The starting design is a nanobody that sits across a cysteine- and proline-rich patch of disulfide bond formation protein A from Bacillus phage SPbeta. The structures and binding effects described here, however plausible, are computed predictions and have not been measured.

Target sequence: SEKPFYNDINLTQYQKEVDSKKPKFIYVYETSCPPCQEIKPELNEVIKKEKLKVQALNIEEKENYNTEFLDKYNLNKTPTILYYKDGKEKDRLEGYRSASQIEKFFDKNGDR

Starting binder: EVQLVESGGGLVQAGGSLRLSCVASGIDVDSYYMAWYRQPPGNERDWVATIWDGRTYYADSVKGRFTVSRDNAKNTLYLQMNSLEPEDTATYYCWDSENRIWGQGTLVTVSS

The two are predicted to dock like this:
């Protein structure tokens, strides 16, 4: 399988990313989720091409599965790519998407 | 409200077949991916099969013997189980990934 170009984080780090108020892309996924498996090469292609920094939360990991937290941030559907700015979610992309669709999402939201 | 109701379980001799049904309400069975899990007596739930966008995925232990399918007109997910073995004895659950909702389960007992 392809190596990820994103960095896995836990729930505490997720909260810190949001609280930092800096522009952040966060990817939420599950290892055994077929749409997540299919999107992986597409997402990796865009991250590599655009030289993006993307943090990732794997909610299949026991330490990361907290229903209250997932409900708070509306993270039950995977895969999901979120854009946070000023401590608030500004945009999201849910479900399987092609590299082209992912690239457009990053370009729309991706101020550096 | 999303509800999933499994049926079709029962007692069957080894080598026999059963077809399980999961009738969905409150969602369409083809809206996202759906799965069958099973819980053998005294054990954790194990993944069995998944269907997503016409694609099917199976645990190694059931490949070639089980087939997952769905009938959108009846809003029903199916699991055809052939060449049953005593190790297939379990309560079988359907699972909706979009809402993370489980059915009540249907018991399958395979006698030797």
């Amino acid at each position: 399988s392809e190596k990820p170009f994103y960095n896995d984080i836990n729930l505490t780090q997720y909260q810190k990313e949001v609280d930092s108020k800096k522009p952040k892309f966060i990817y939420v996924y599950e290892t055994s989720c077929p749409p997540c498996q299919e999107i992986k090469p597409e997402l990796n292609e865009v991250i590599k091409k655009e030289k993006l920094k993307v943090q990732a939360l794997n909610i299949e990991e026991k330490e990361n599965y907290n229903t209250e937290f997932l409900d708070k941030y509306n993270l039950n559907k995977t895969p999901t790519i979120l854009y946070y700015k000023d401590g608030k979610e500004k945009d999201r992309l849910e479900g399987y998407r092609s590299a082209s669709q992912i690239e457009k999402f990053f370009d729309k939201n991706g101020d550096r | 409200e999303v509800q999933l109701v499994e049926s079709g379980g029962g007692l069957v001799q080894a080598g026999g077949s059963l077809r399980l049904s999961c009738v969905a309400s409150g969602i369409d069975v083809d809206s996202y991916y759906m799965a069958w899990y099973r819980q053998p007596p005294g054990n954790e739930r194990d993944w069995v099969a998944t269907i997503w966008d016409g694609r099917t995925y199976y645990a190694d232990s059931v490949k070639g013997r089980f087939t997952v399918s769905r009938d959108n007109a009846k809003n029903t997910l199916y699991l055809q189980m052939n060449s049953l073995e005593p190790e297939d004895t379990a309560t079988y659950y359907c699972w909706d990934s979009e809402n993370r909702i489980w059915g009540q389960g249907t018991l399958v007992t395979v006698s030797s």

Numbering runs sequentially along each chain, without an antibody scheme. The binder's Y32, Y33, T50, W52 and Y57 gather around the target's C33, P34 and P35. At the edges, binder R55, E98 and R100 form salt bridges with target E38, K77 and E30, respectively. Each trial mutates the reference, meaning the best design so far, which at first is the starting design.

## Trial 1: Y32N

Binder Y32, in CDR1, rests against target P35, K77 and T78 and hydrogen-bonds to the T78 backbone. True or false: Y32N is predicted to favor binding?

False; it is predicted to disfavor binding. The variant cannot be placed reliably, perhaps because this arrangement relies on tyrosine's reach.

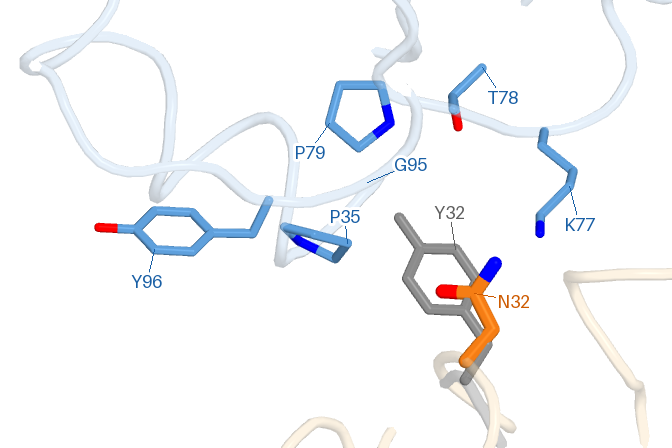
Y32N near target P35, K77 and T78, with the old side chain gray, the new one orange and target residues blue. Throughout, dashed lines are the polar contacts of just the one model drawn; the text goes by what most predictions agree on, which may be fewer bonds.

## Trial 2: Y32K and W52L

Y32K replaces that same tyrosine, while W52L replaces a CDR2 tryptophan touching target P34, P35, E38 and Y96. Would this variant outcompete the reference?

Plausibly not; they look evenly matched in the prediction. K32 finds no lasting partner and L52 keeps only P34, but binder W95 now meets target E60, which may compensate. The reference stays.

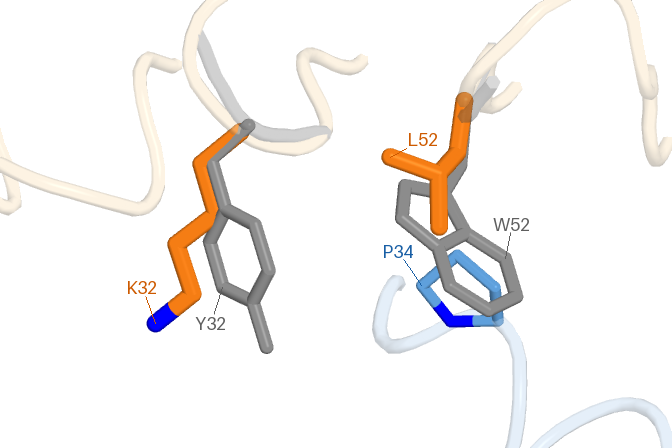
W52L and Y32K, with target P34.

## Trial 3: Y57E

Binder Y57, in CDR2, leans on target P34. After Y57E, is the binder expected to attach better?

No, less well, and no dependable pose emerges. Glutamate probably makes a poor cover for proline and brings negative charge near target E38.

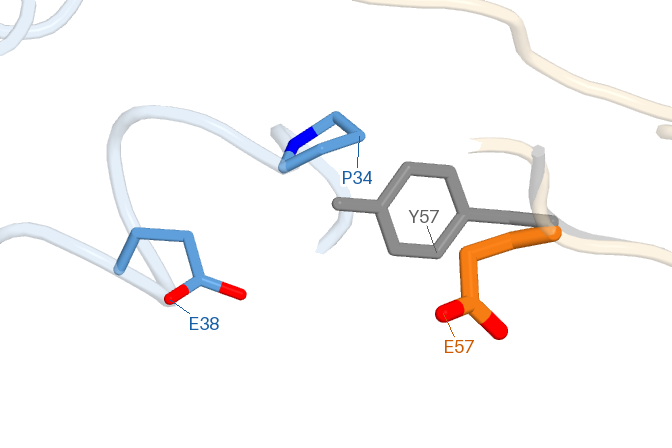
Y57E near target P34 and E38.

## Trial 4: S31T and W52D

Binder S31, in CDR1, has no stable contact, whereas W52 spans target P34, P35, E38 and Y96. What is the predicted net effect of S31T with W52D?

A net gain, making this the new reference. T31 stays free, D52 touches only P34, and binder R100 gains a hydrogen bond to the target's E60 backbone. Shedding bulk may let the binder settle differently, though neither mutation can be credited alone.

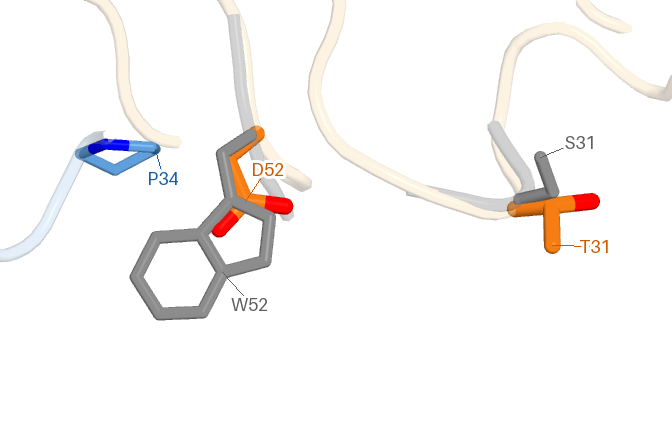
W52D and S31T, with target P34.

## Trial 5: V29I and Y32N

In this reference, CDR1 residues V29 and Y32 both lack steady contact with the target. Are V29I and Y32N together a predicted gain, loss or wash?

A gain, and both are carried forward. Neither new residue engages the target, so contacts do not explain it. Y32N loses in trial 1, but here it has a companion mutation and replaces a tyrosine that has already let go.

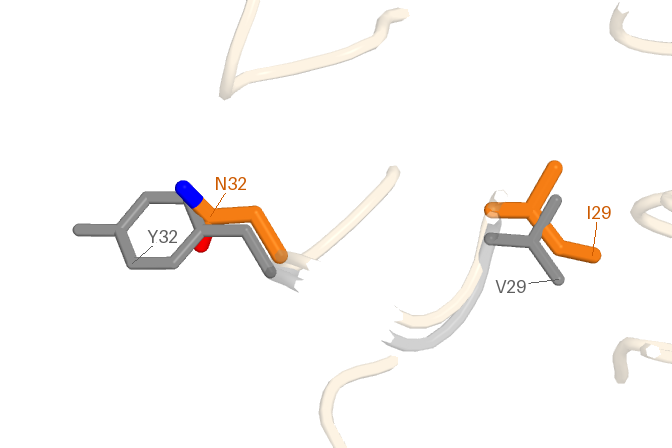
V29I and Y32N, with no target residue close enough to draw.

## Trial 6: R100K

Binder R100, in CDR3, forms a salt bridge with target E30, hydrogen-bonds to the I59 and E60 backbones and lies against Y65. True or false: R100K should favor binding in the model?

False; predicted binding falls sharply, and the pose becomes uncertain. Lysine keeps the charge but probably cannot match arginine's flat, branched array of hydrogen-bond donors.

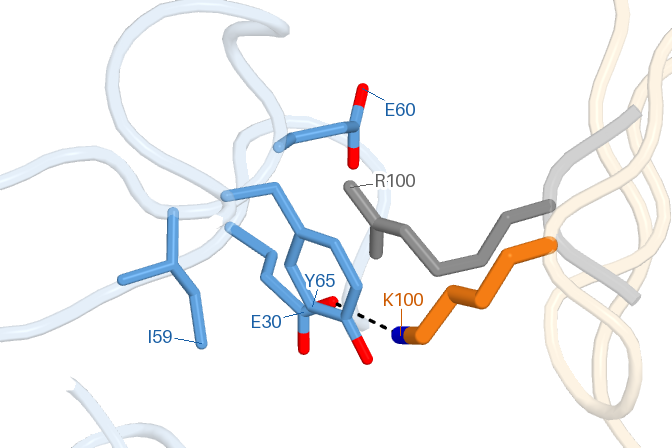
R100K with target E30, I59, E60 and Y65.

## Trial 7: G54D and N99R

Neither binder G54 in CDR2 nor N99 in CDR3 holds on to the target. Would a variant with G54D and N99R outcompete the reference?

No, it is predicted to lose. The new residues find no partners either, so contacts leave this unexplained. Losing glycine's flexibility is one possibility.

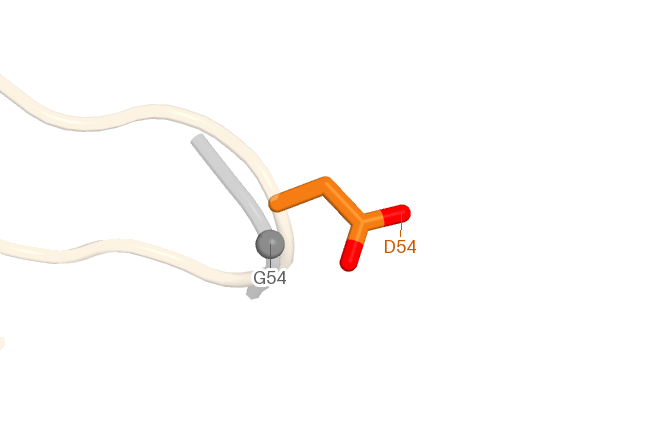
G54D, with no target residue close enough to draw.

## Trial 8: Y33I and D52L

Binder Y33, in CDR1, covers target S32, C33 and P34, and D52 also touches P34. Is the binder expected to attach better after Y33I and D52L?

No, far less well, with no clear placement. Isoleucine probably cannot replace a flat ring over this patch, although D52L may share the blame.

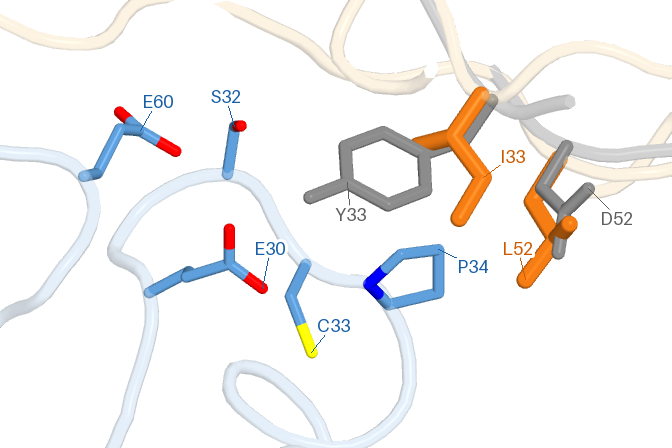
Y33I and D52L near target S32, C33 and P34.

## Trial 9: Y33R and R100G

Y33R replaces the ring over target S32, C33 and P34, while R100G removes the side chain reaching target E30, I59, E60 and Y65. What is the computed net effect?

A large net loss, with no trustworthy pose. An arginine at binder position 33 apparently does not make up for disturbing both sites.

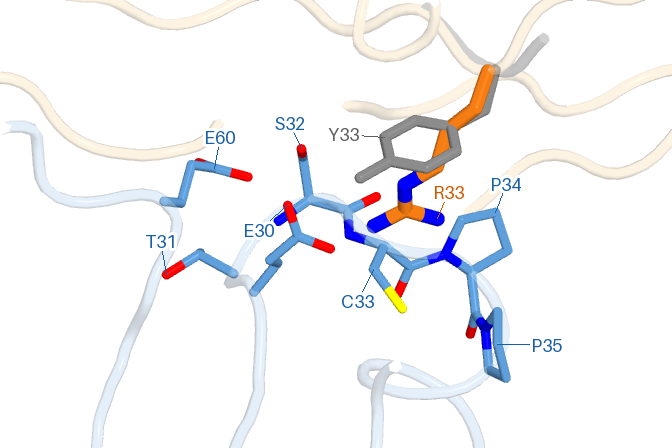
Y33R near target E30, S32, C33 and P34.

## Trial 10: Y33F

Y33F removes just the hydroxyl from the binder ring covering target S32, C33 and P34. Does the model call it a gain, loss or wash?

A loss. F33 touches the same residues, so the contacts give no reason. The comparison suggests that the hydroxyl helps, perhaps by suiting the polar surroundings.

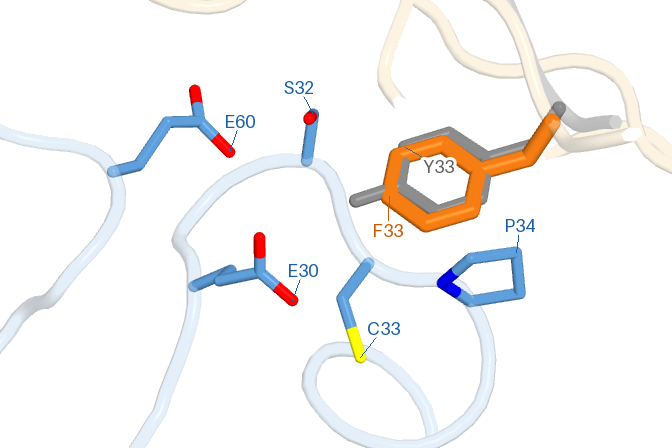
Y33F with target E30, S32, C33, P34 and E60.

## Trial 11: E98K

Binder E98, in CDR3, no longer has its original salt bridge with target K77, or any steady contact. True or false: E98K is predicted to favor binding?

True, and it becomes the reference. The pose shifts: K98 touches target N76 and makes a backbone hydrogen bond with Y65. Binder T31 reaches N76, while N32 meets K77 and bonds to the T78 backbone. Binder Y33 and Y37 let go of target S32, and Y37 also releases E60. Reversing the charge near target D71 may encourage this new seating.

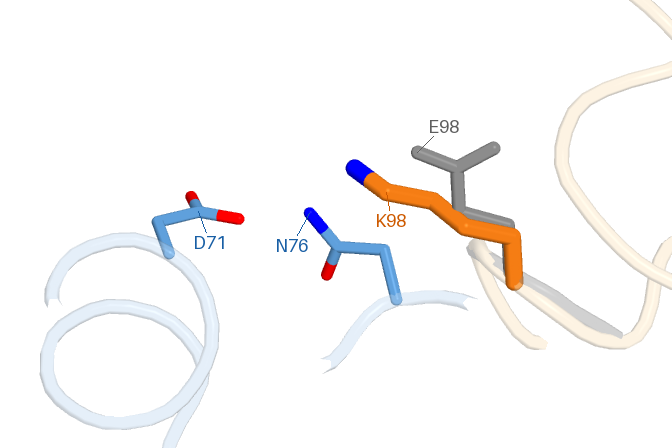
E98K with target D71 and N76.

## Trial 12: N32E and D52E

Binder N32 now touches target N76 and K77 and hydrogen-bonds to T78, while D52 meets P35 and forms a salt bridge with K77. Would N32E with D52E outcompete the reference?

No, it is predicted to lose heavily. E32 loses contact and E52 touches only P34. The binder slides back toward target S32 and E60, breaking the salt bridge between its D53 and target K77. Longer side chains may not fit this seating.

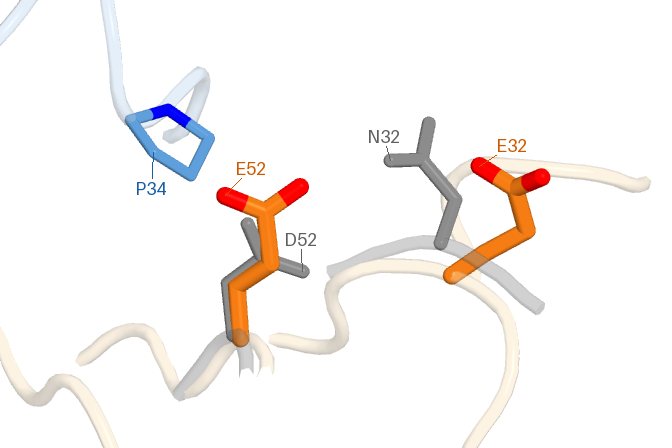
N32E and D52E, with target P34.

## Trial 13: R55K

Binder R55, in CDR2, pairs with the charge of target E38 and lies against Y96. After R55K, is the binder expected to attach better?

No, much less well, and it has no settled pose. Charge alone again seems insufficient; arginine's flat end probably serves both the carboxylate and the ring.

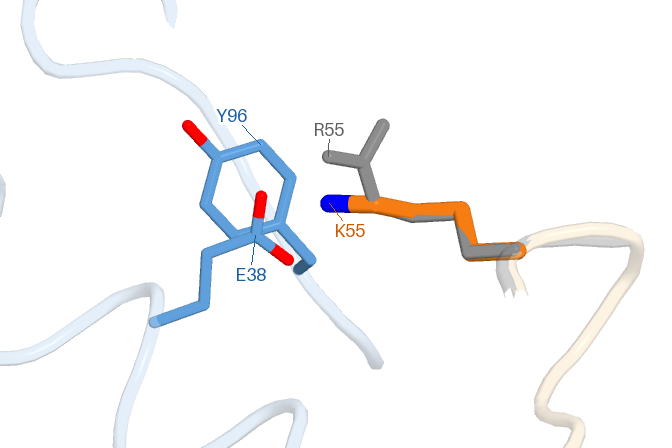
R55K near target E38 and Y96.

## Trial 14: N32D and K98D

Binder N32 engages target N76, K77 and T78, and K98 engages Y65 and N76. What net effect is predicted for N32D with K98D?

A large net loss. Neither aspartate holds a contact, and the binder again moves toward target S32 and E60. Aspartate lacks asparagine's side-chain donor, and an acid at 98 reverses the charge change of trial 11; either could matter.

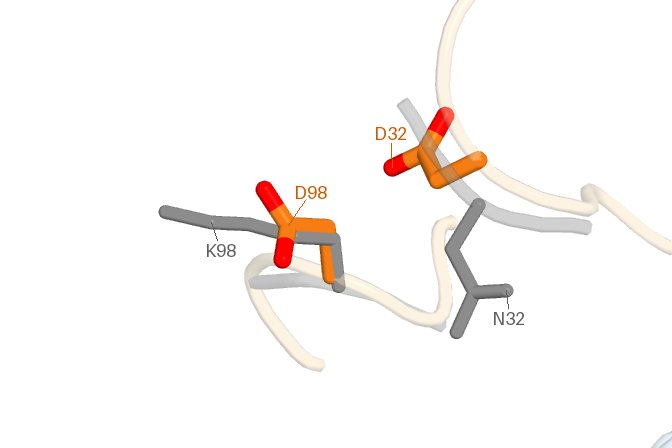
N32D and K98D, with no target residue close enough to draw.

## Trial 15: N32Q and D52L

N32Q lengthens the binder amide that bonds to target T78, while D52L removes the acid paired with target K77. Is the pair a predicted gain, loss or wash?

A large loss. Q32 has no stable partner, L52 touches only P34, and the same backward shift appears. Short polar residues seem to suit this seating, though the mutations' effects cannot be separated.

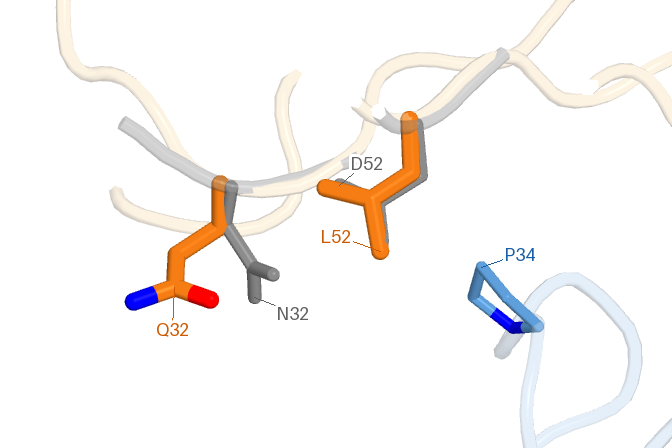
N32Q and D52L, with target P34.

## Trial 16: Y33R and R100N

Binder Y33 covers target C33 and P34, while R100 reaches target E30, I59 and Y65. True or false: Y33R with R100N would favor binding in the model?

False; predicted binding is far poorer, and the pose is unresolved. Asparagine lacks arginine's charge and reach, and losing the tyrosine ring probably adds to the cost.

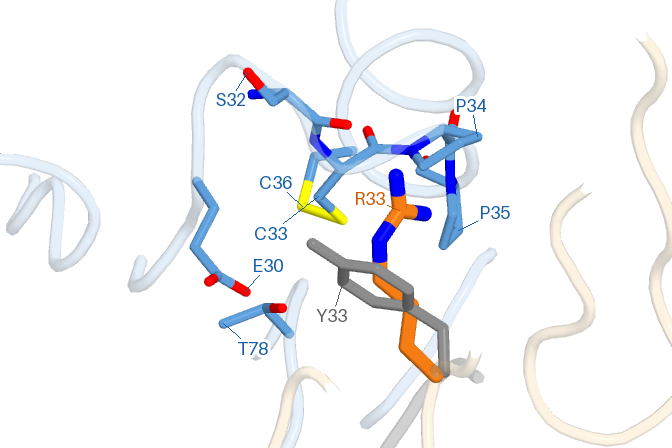
Y33R near target S32, C33, P34 and P35.

## What this target wants

The best design comes from trial 11 and carries V29I, S31T, Y32N, W52D and E98K. It is predicted to bind far better than the starting design, with moderate confidence in the interface.

Final binder: EVQLVESGGGLVQAGGSLRLSCVASGIDIDTNYMAWYRQPPGNERDWVATIDDGRTYYADSVKGRFTVSRDNAKNTLYLQMNSLEPEDTATYYCWDSKNRIWGQGTLVTVSS

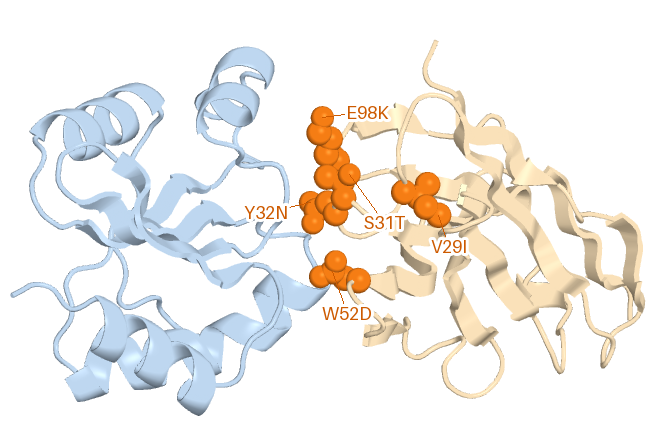
The final complex, with the target pale blue, the binder pale orange and side chains that differ from the start as orange spheres.

The predictions favor aromatic cover for the target's C33, P34 and P35. Binder Y33 and Y57 provide it, supported by framework W47 and by T50, and Y57 also hydrogen-bonds to target E38. On the flanks, they favor arginine at binder position 55 for target E38 and Y96, and at 100 for target E30, Y65 and the I59 backbone.

Along the target's loop from N76 to T78, the favored seating uses short polar side chains: binder T31 against N76, N32 bonded to T78, and D52 and D53 paired with K77. Lysine is preferred over glutamate at binder position 98. The evidence for positions 31, 32 and 52 rests largely on paired mutations and depends on the pose.

The predictions argue against lysine in place of either arginine, replacing Y33 even with phenylalanine, and glutamate at 57. Once the binder sits against that loop, they also disfavor the combinations that lengthen or acidify N32 while changing D52 or K98.